# Substitutions in a minibinder against a SpoIIAA-like protein

The target is a SpoIIAA-like protein from Bacillaceae.

Target sequence: MLKKLNSSEANILEYEVTDGMSKAENDMLLRDLTQTMDKFGKVKLLVKLNDISVTEMEGFKERYIFAKEHLDKISKYAIVTDMKVAEAIQKVIDPITEMELKTFPPERENEARQWLR

Starting binder sequence: SSYKKELIKLLKRYIKDLDKLIDLIDEILKEGDGDEMDKKLKKLKKNAEKLRKALEKILKLVENSPDSEEYKEIKDKIKEAYKAIAAKVLTFF

Modelled complex:
Amino acid sequence: MLKKLNSSEANILEYEVTDGMSKAENDMLLRDLTQTMDKFGKVKLLVKLNDISVTEMEGFKERYIFAKEHLDKISKYAIVTDMKVAEAIQKVIDPITEMELKTFPPERENEARQWLR
Amino acid sequence: SSYKKELIKLLKRYIKDLDKLIDLIDEILKEGDGDEMDKKLKKLKKNAEKLRKALEKILKLVENSPDSEEYKEIKDKIKEAYKAIAAKVLTFF
């Protein structure tokens, strides 16, 4: 289930994902990103993951292609997730993308929101 | 208490998830242009295949073995390895 958070505003889009997302939810996410990019040029993204699976099954291919086509339009990406996963992502962040990616455990979710502002 | 039953359930779920991930990556790369992002995705596939193969070997051994408290530690190590793959997937969006 994908839920758009009420803290979303302007060029900042914030979502919570629980147990993956449906095709319709994935389509809505990509539509929101496209509309925000069209209006503001770049987008800042926060995704809160309450459950972790290696396969975010619905729409991974579409999201990968979208990211590849819009690589320069996502300026900041905050991932809020379990501390061990957040640390693992932090260790493998690749410096060759222009997108700033940071990870935060759930108890530091407000720090992620401040970082995006 | 059944450490064996819990470990088998986890192994089967992770193998299924890794198979789906590998299939999705194959679909993406089939039409890819071989850029740096695709090269990172190929590396993720290789790591997923290695983990999948290791989990399958462990599953076969556990299925043919008696229950043991050692399976608790093996389960934790498998979760750590799975989380490493999940972390790399999340960096692609």

All structures and binding changes described here are computational predictions, not experimental observations.

## Step 1: K40Q

Variant K40Q shows no real change in predicted affinity, so the starting design remains the parent. K40, in the binder's second helix, forms a salt bridge with target D94 and rests against both D94 and I96. Glutamine loses I96 but holds D94 through a hydrogen bond, which suggests that a neutral polar group can do this job.

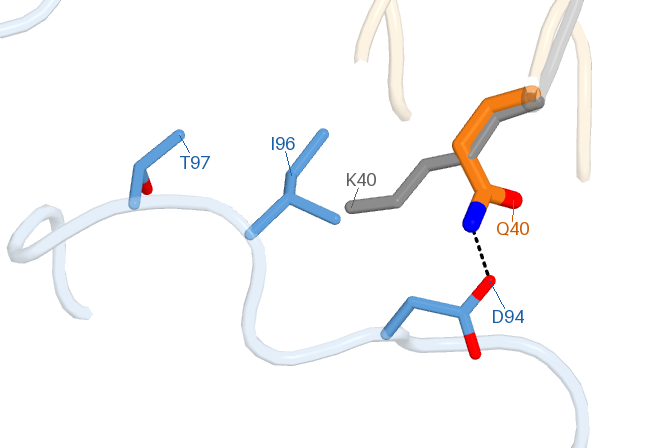
K40Q, with the old side chain in gray, the new one in orange, and target D94, I96 and T97 in blue. Only one of the repeated predictions is pictured each time, with dashes for its possible hydrogen bonds; the text follows the consensus of the predictions, so the two can differ.

## Step 2: D33E and E36Q

The computed affinity of the D33E/E36Q variant comes out about even with the parent's. Binder loop residue 33 gives up its salt bridge to target K68, and residue 36 now only grazes target I96. Binder D35 and D38 also pair with that lysine, which may make one bridge dispensable.

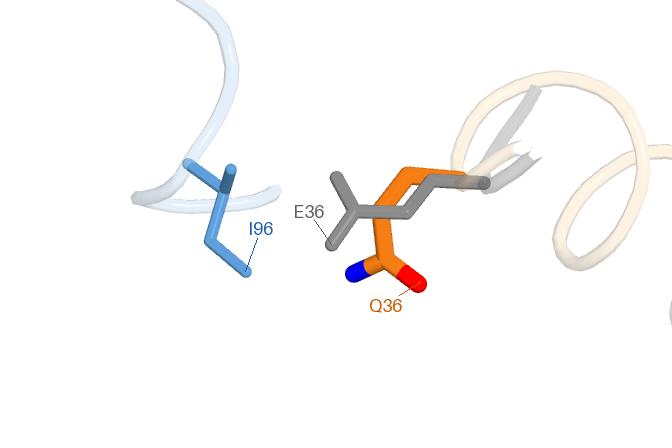
E36Q beside target I96.

## Step 3: K20R and K40Q

The binder with K20R and K40Q is predicted to be a comparable hit to the parent. In the first helix, binder K20 hardly reaches target T55, whereas arginine forms a salt bridge with target E58. Binder Q40 behaves as in step 1. Since K40Q alone is neutral, the extra bridge seems to add little.

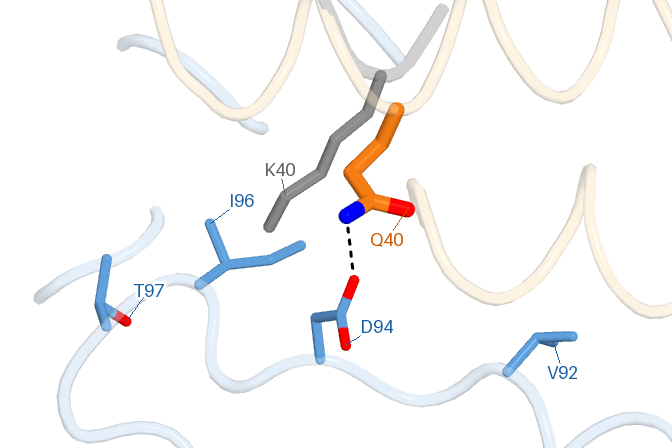
K40Q with target V92, D94, I96 and T97.

## Step 4: L24F, I28L and M37E

With L24F, I28L and M37E, modelled engagement of the target wanes sharply. Binder F24 touches target F60 and K61, but L28 loses both and keeps only target Y64. Binder M37 lies against target Y64, A67 and K68, while glutamate contacts only the tyrosine. Nearby, binder D35 loses its bridge to target K68, and binder D38 its hydrogen bonds to Y64.

Replacing a well-packed methionine with a charge is a plausible cause, but the three substitutions are not tested separately.

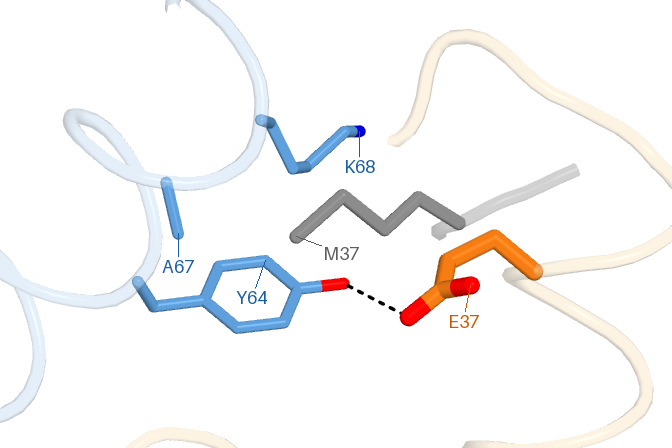
M37E with target Y64, A67 and K68.

## Step 5: L24E and D33E

Put simply, L24E and D33E are expected to leave the binder sticking about as tightly as before. Binder L24 sits against target F60, while glutamate only brushes F60 and K61. Binder E33 again fails to bridge to target K68. New contacts from binder D17 and K20 to target T55 may compensate, but position 24 does not appear to need a hydrophobic residue.

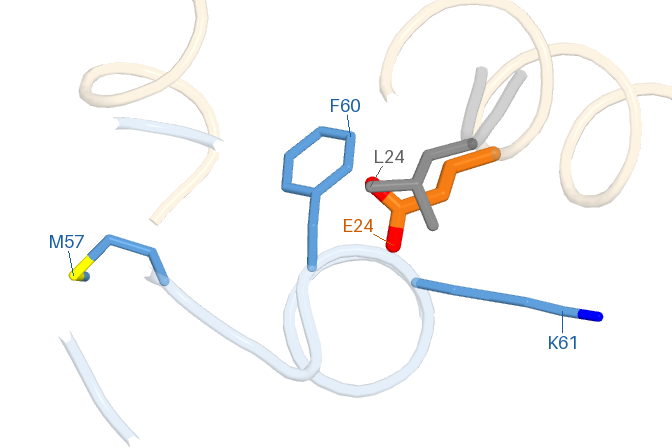
L24E with target M57, F60 and K61.

## Step 6: L41K

Variant L41K shows a large loss in predicted affinity. Binder L41 lies against the aromatic rings of target F60 and Y64. Lysine keeps only a hydrogen bond to Y64, and the binder shifts, with its M37 losing Y64 and its D35 losing target K68. The likely reason is that this patch needs nonpolar cover, and a charged amine is costly to bury.

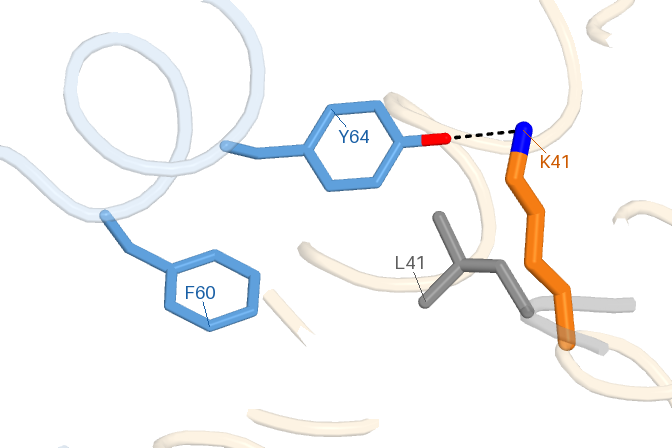
L41K with target F60 and Y64.

## Step 7: A86V

The modelled affinity of the A86V variant comes out level with the parent's. In the binder's third helix, alanine touches target V54, while valine touches target I52 instead. Binder Y82 also stops packing against V54, so the added bulk seems to rearrange the contacts without improving them.

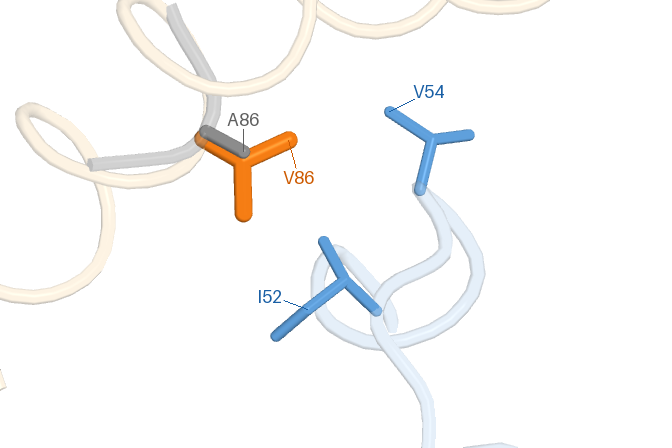
A86V with target I52 and V54.

## Step 8: E36M

With E36M, the binder is computed to be much the same hit as the parent. Both side chains lean on target I96. Methionine is chemically the more natural partner for isoleucine, but it picks up no further target residue.

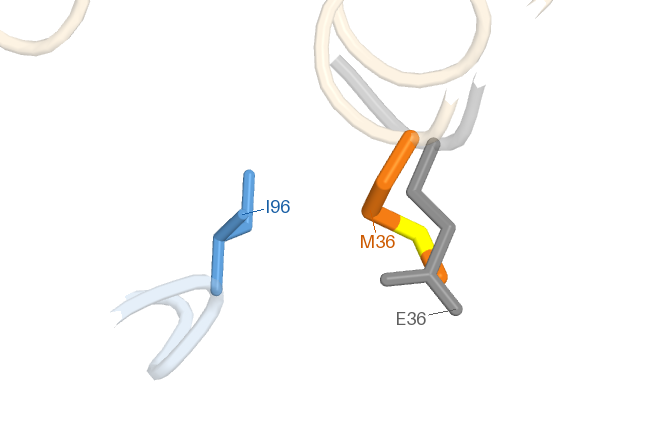
E36M beside target I96.

## Step 9: D38M, Y82N and L90R

Predicted engagement by the D38M/Y82N/L90R variant persists essentially unchanged. Binder M38 loses the aspartate's hydrogen bonds to target Y64 and its bridge to K68. Binder N82 keeps the tyrosine's hydrogen bond to the backbone of target V54.

Binder R90 still touches target L49 and adds a backbone hydrogen bond to target Y77, but brings its charge close to target R63. Gains and losses may cancel, and none of the three is kept.

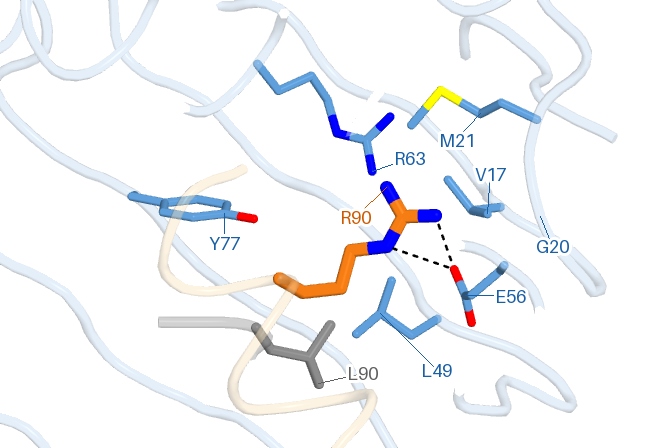
L90R with target V17, G20, M21, L49, E56, R63 and Y77.

## Step 10: L21F

L21F leaves the binder sticking about as before in the prediction. Leucine and phenylalanine both rest on target V54, so the larger ring finds no new partner. Binder Y82 loses its hydrogen bond to that valine's backbone, at no evident net cost.

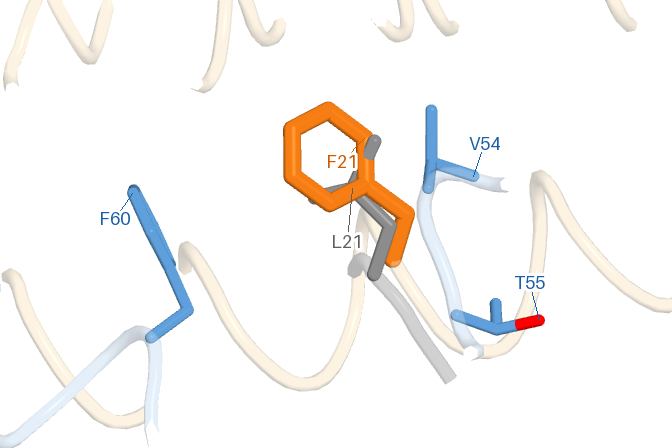
L21F with target V54, T55 and F60.

## Step 11: E36K

Variant E36K gives no appreciable change in computed affinity. Lysine leaves target I96 and only skims target D94 and P95, forming no salt bridge. With glutamine, methionine and now a charge reversal all tolerated, binder position 36 looks peripheral.

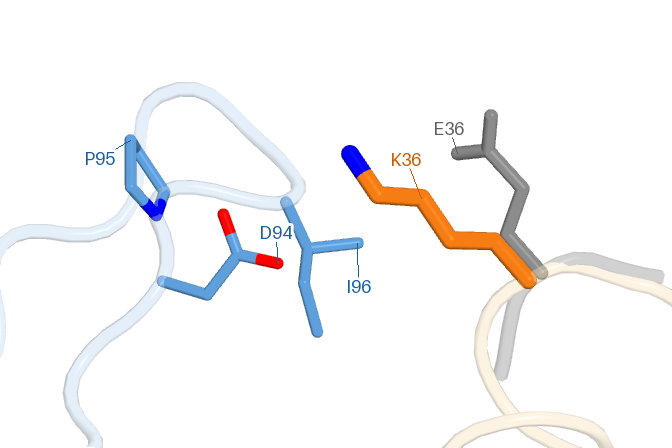
E36K with target D94, P95 and I96.

## Step 12: K88A

The predicted affinity of the K88A variant comes out ahead, and it becomes the parent. Binder K88 lies against target V92, whereas alanine makes only glancing contact with target I89 and I93. Other contacts move too: binder M37 gains target L71, binder Y82 and A86 gain target T55, and binder L90 leaves target L49.

Alanine adds little contact itself, so the benefit may come from taking a long, charged side chain off a hydrophobic surface and letting the helix resettle.

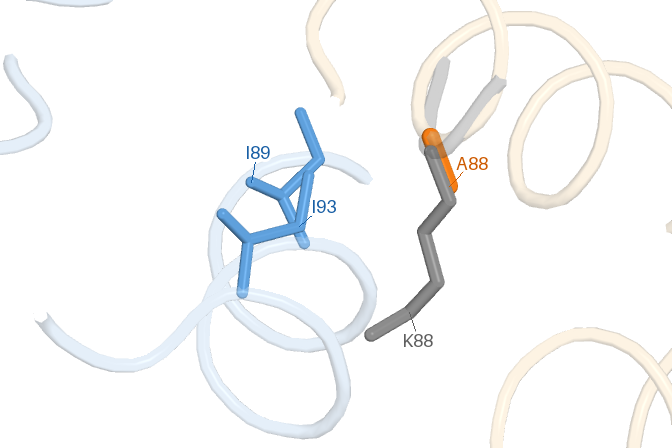
K88A with target I89 and I93, the old binder laid onto the new pose.

## Step 13: T91I

The binder with T91I is a comparable hit to the new parent in the model, and threonine stays. Binder T91 touches target L49 and I79, while isoleucine touches I79 and I89. Both make a backbone hydrogen bond to target Y77, and their similar branched shapes may explain the even trade.

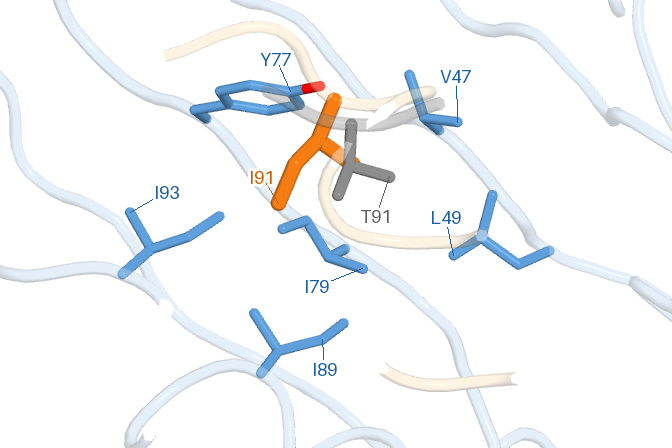
T91I with target V47, L49, Y77, I79, I89 and I93.

## Step 14: K40Q and L90Y

With K40Q and L90Y, predicted engagement intensifies, and both join K88A in the parent. Binder L90 contacts target M21 and I52. Tyrosine keeps these, reaches target V17 and L49, and adds a backbone hydrogen bond to target Y77. Binder Q40 trades the salt bridge with target D94 for a hydrogen bond to its backbone.

K40Q is neutral on the starting design, so fuller occupation of this hydrophobic pocket by the ring is the likelier explanation, although L90Y is not tested alone.

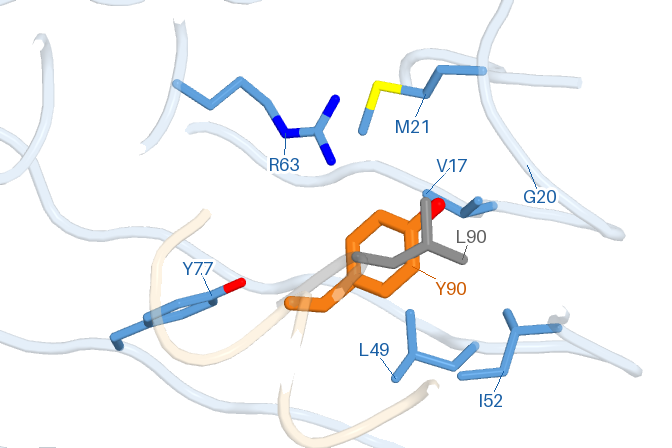
L90Y with target V17, G20, M21, L49, I52, R63 and Y77.

## Step 15: L41F and F92M

Together, L41F and F92M are predicted to make the binder stick less tightly, and the pair is dropped. Binder F41 covers target F60 and Y64, as leucine does. Binder F92, in the terminal loop, spans target F60, Y64, I93 and I96, while methionine only grazes Y64, A67 and I93. That lost packing is the most visible difference, but either substitution could contribute.

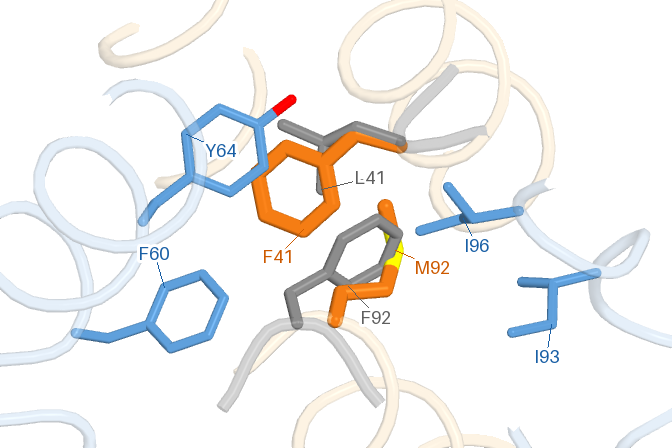
F92M and L41F with target F60, Y64, I93 and I96.

## Step 16: L24K and F92M

Variant L24K/F92M shows about the same predicted affinity, so the parent stays. Binder K24 keeps target M57, exchanges F60 for K61, and forms a salt bridge with target E58. This time binder M92 settles against target F60 and Y64, though without the phenylalanine's reach to I93 and I96. Either the lysine offsets a loss, or methionine fits better when binder residue 41 is leucine.

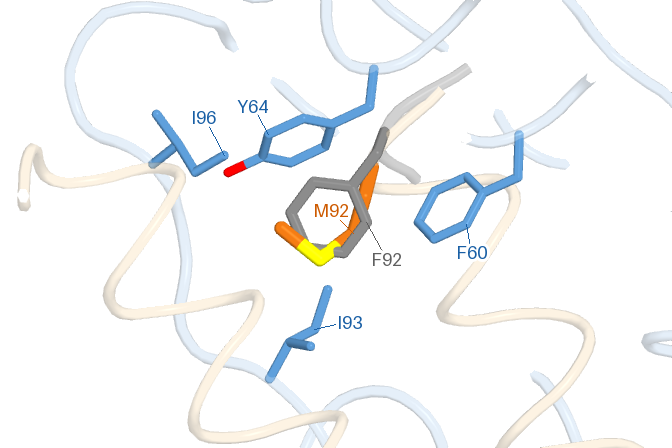
F92M with target F60, Y64, I93 and I96.

## Step 17: L24K, L41F and A88P

The computed affinity of the L24K/L41F/A88P variant comes out ahead, and all three pass into the parent. Each position keeps its partners: binder K24 lies on target M57 and F60, binder F41 on target F60 and Y64, and binder P88 on target V92. Elsewhere, binder K20 gains a hydrogen bond to the backbone of target T55, binder E36 gains target P95 and I96, and binder Q40 leaves target D94.

Phenylalanine may suit the aromatic patch, and proline may favor a useful local backbone shape. The contacts do not clearly explain the gain, however, and no single substitution can take the credit.

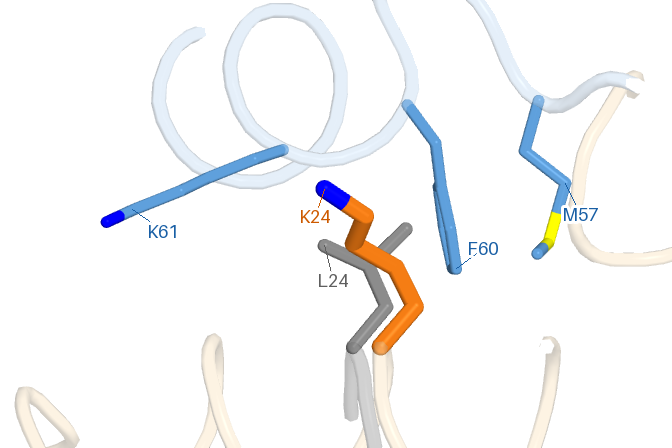
L24K with target M57, F60 and K61.

## Step 18: Q40P and Y90F

The binder with Q40P and Y90F is predicted to be a far weaker hit than the parent. In this parent, binder Y90 hydrogen-bonds to the backbone of target S53 and E56. Phenylalanine occupies the same pocket but lacks the hydroxyl and makes neither bond. Binder residue 40 moves from target P95 and I96 to V92, and binder K24 loses target M57 and F60.

Proline could distort the second helix, so the damage may come from that, from the lost hydrogen bonds, or from both.

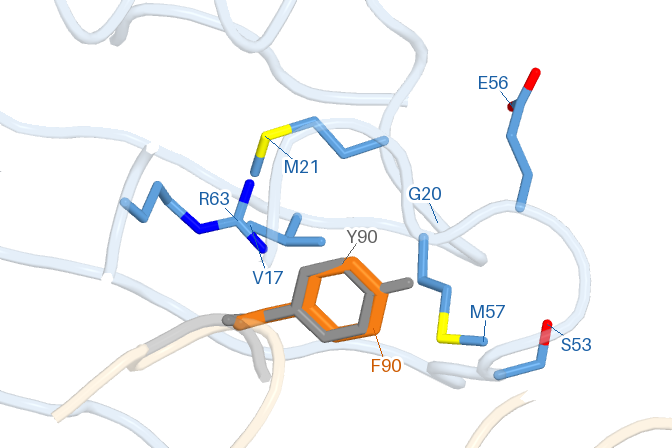
Y90F with target V17, G20, M21, S53, E56, M57 and R63.

## Step 19: Y82E

Modelled engagement by the Y82E variant falls steeply, and tyrosine stays. Glutamate still touches target S53 and V54 and hydrogen-bonds to the V54 backbone, so its own contacts do not explain the result. Farther away, binder K20, K24 and V89 lose target T55, M57 and V54, respectively.

Neutral asparagine is tolerated here in step 9, albeit with other substitutions and an earlier parent. That hints at a penalty for partly burying a negative charge, more than a strict need for a ring.

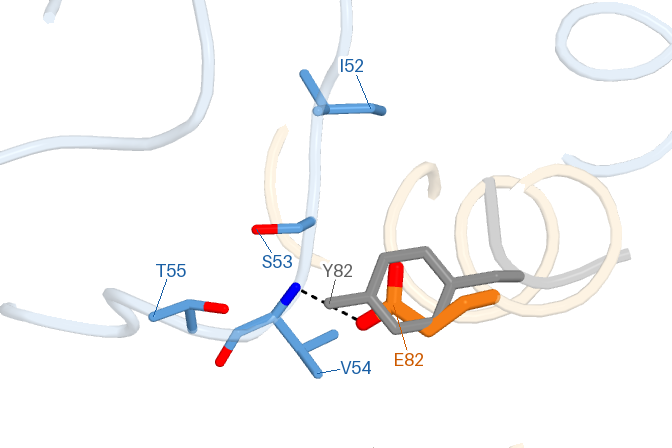
Y82E with target I52, S53, V54 and T55.

## The resulting design

The best design is the parent from step 17, carrying L24K, K40Q, L41F, K88P (by way of alanine) and L90Y. It is predicted to bind far better than the starting design, and its interface is modelled with confidence.

Final binder sequence: SSYKKELIKLLKRYIKDLDKLIDKIDEILKEGDGDEMDKQFKKLKKNAEKLRKALEKILKLVENSPDSEEYKEIKDKIKEAYKAIAAPVYTFF

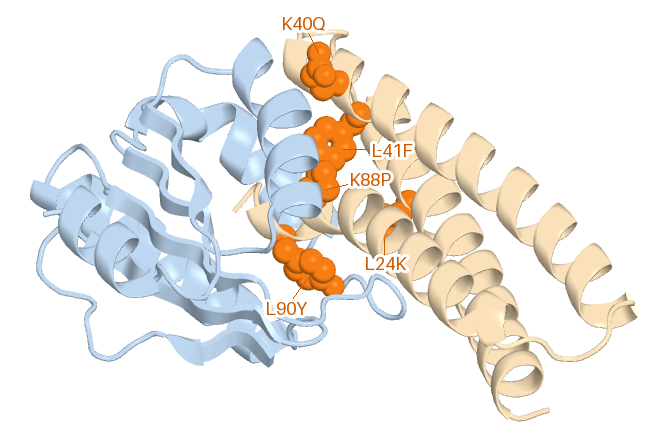
The whole final complex, with the target in pale blue, the binder in pale orange, and side chains that differ from the start as orange spheres.

## What this target wants from a binder

The predictions favor nonpolar cover over target F60 and Y64, supplied by binder I28, M37 and a leucine or phenylalanine at 41. Beside this patch, binder D33, D35 and D38 pair with target K68, though not every bridge seems necessary.

The binder's C-terminal end carries much of the remaining interface. At position 88, the favored designs have compact, uncharged alanine or proline facing target V92. At 90 they have tyrosine, which both fills the pocket of target V17, M21 and I52 and hydrogen-bonds to nearby backbone. Binder T91, F92 and F93 extend the hydrophobic packing, with isoleucine tolerated at 91. Position 82 appears to suit a neutral side chain that can hydrogen-bond near target V54.

Binder positions 24 and 36 accept varied chemistry, and added salt bridges to target E58 bring no evident gain. The clearest things to avoid are lysine at binder position 41 and glutamate at 82, each of which alone causes a large predicted loss. The predictions also disfavor L24F/I28L/M37E, Q40P/Y90F and, less severely, L41F/F92M, although those warnings apply to the combinations.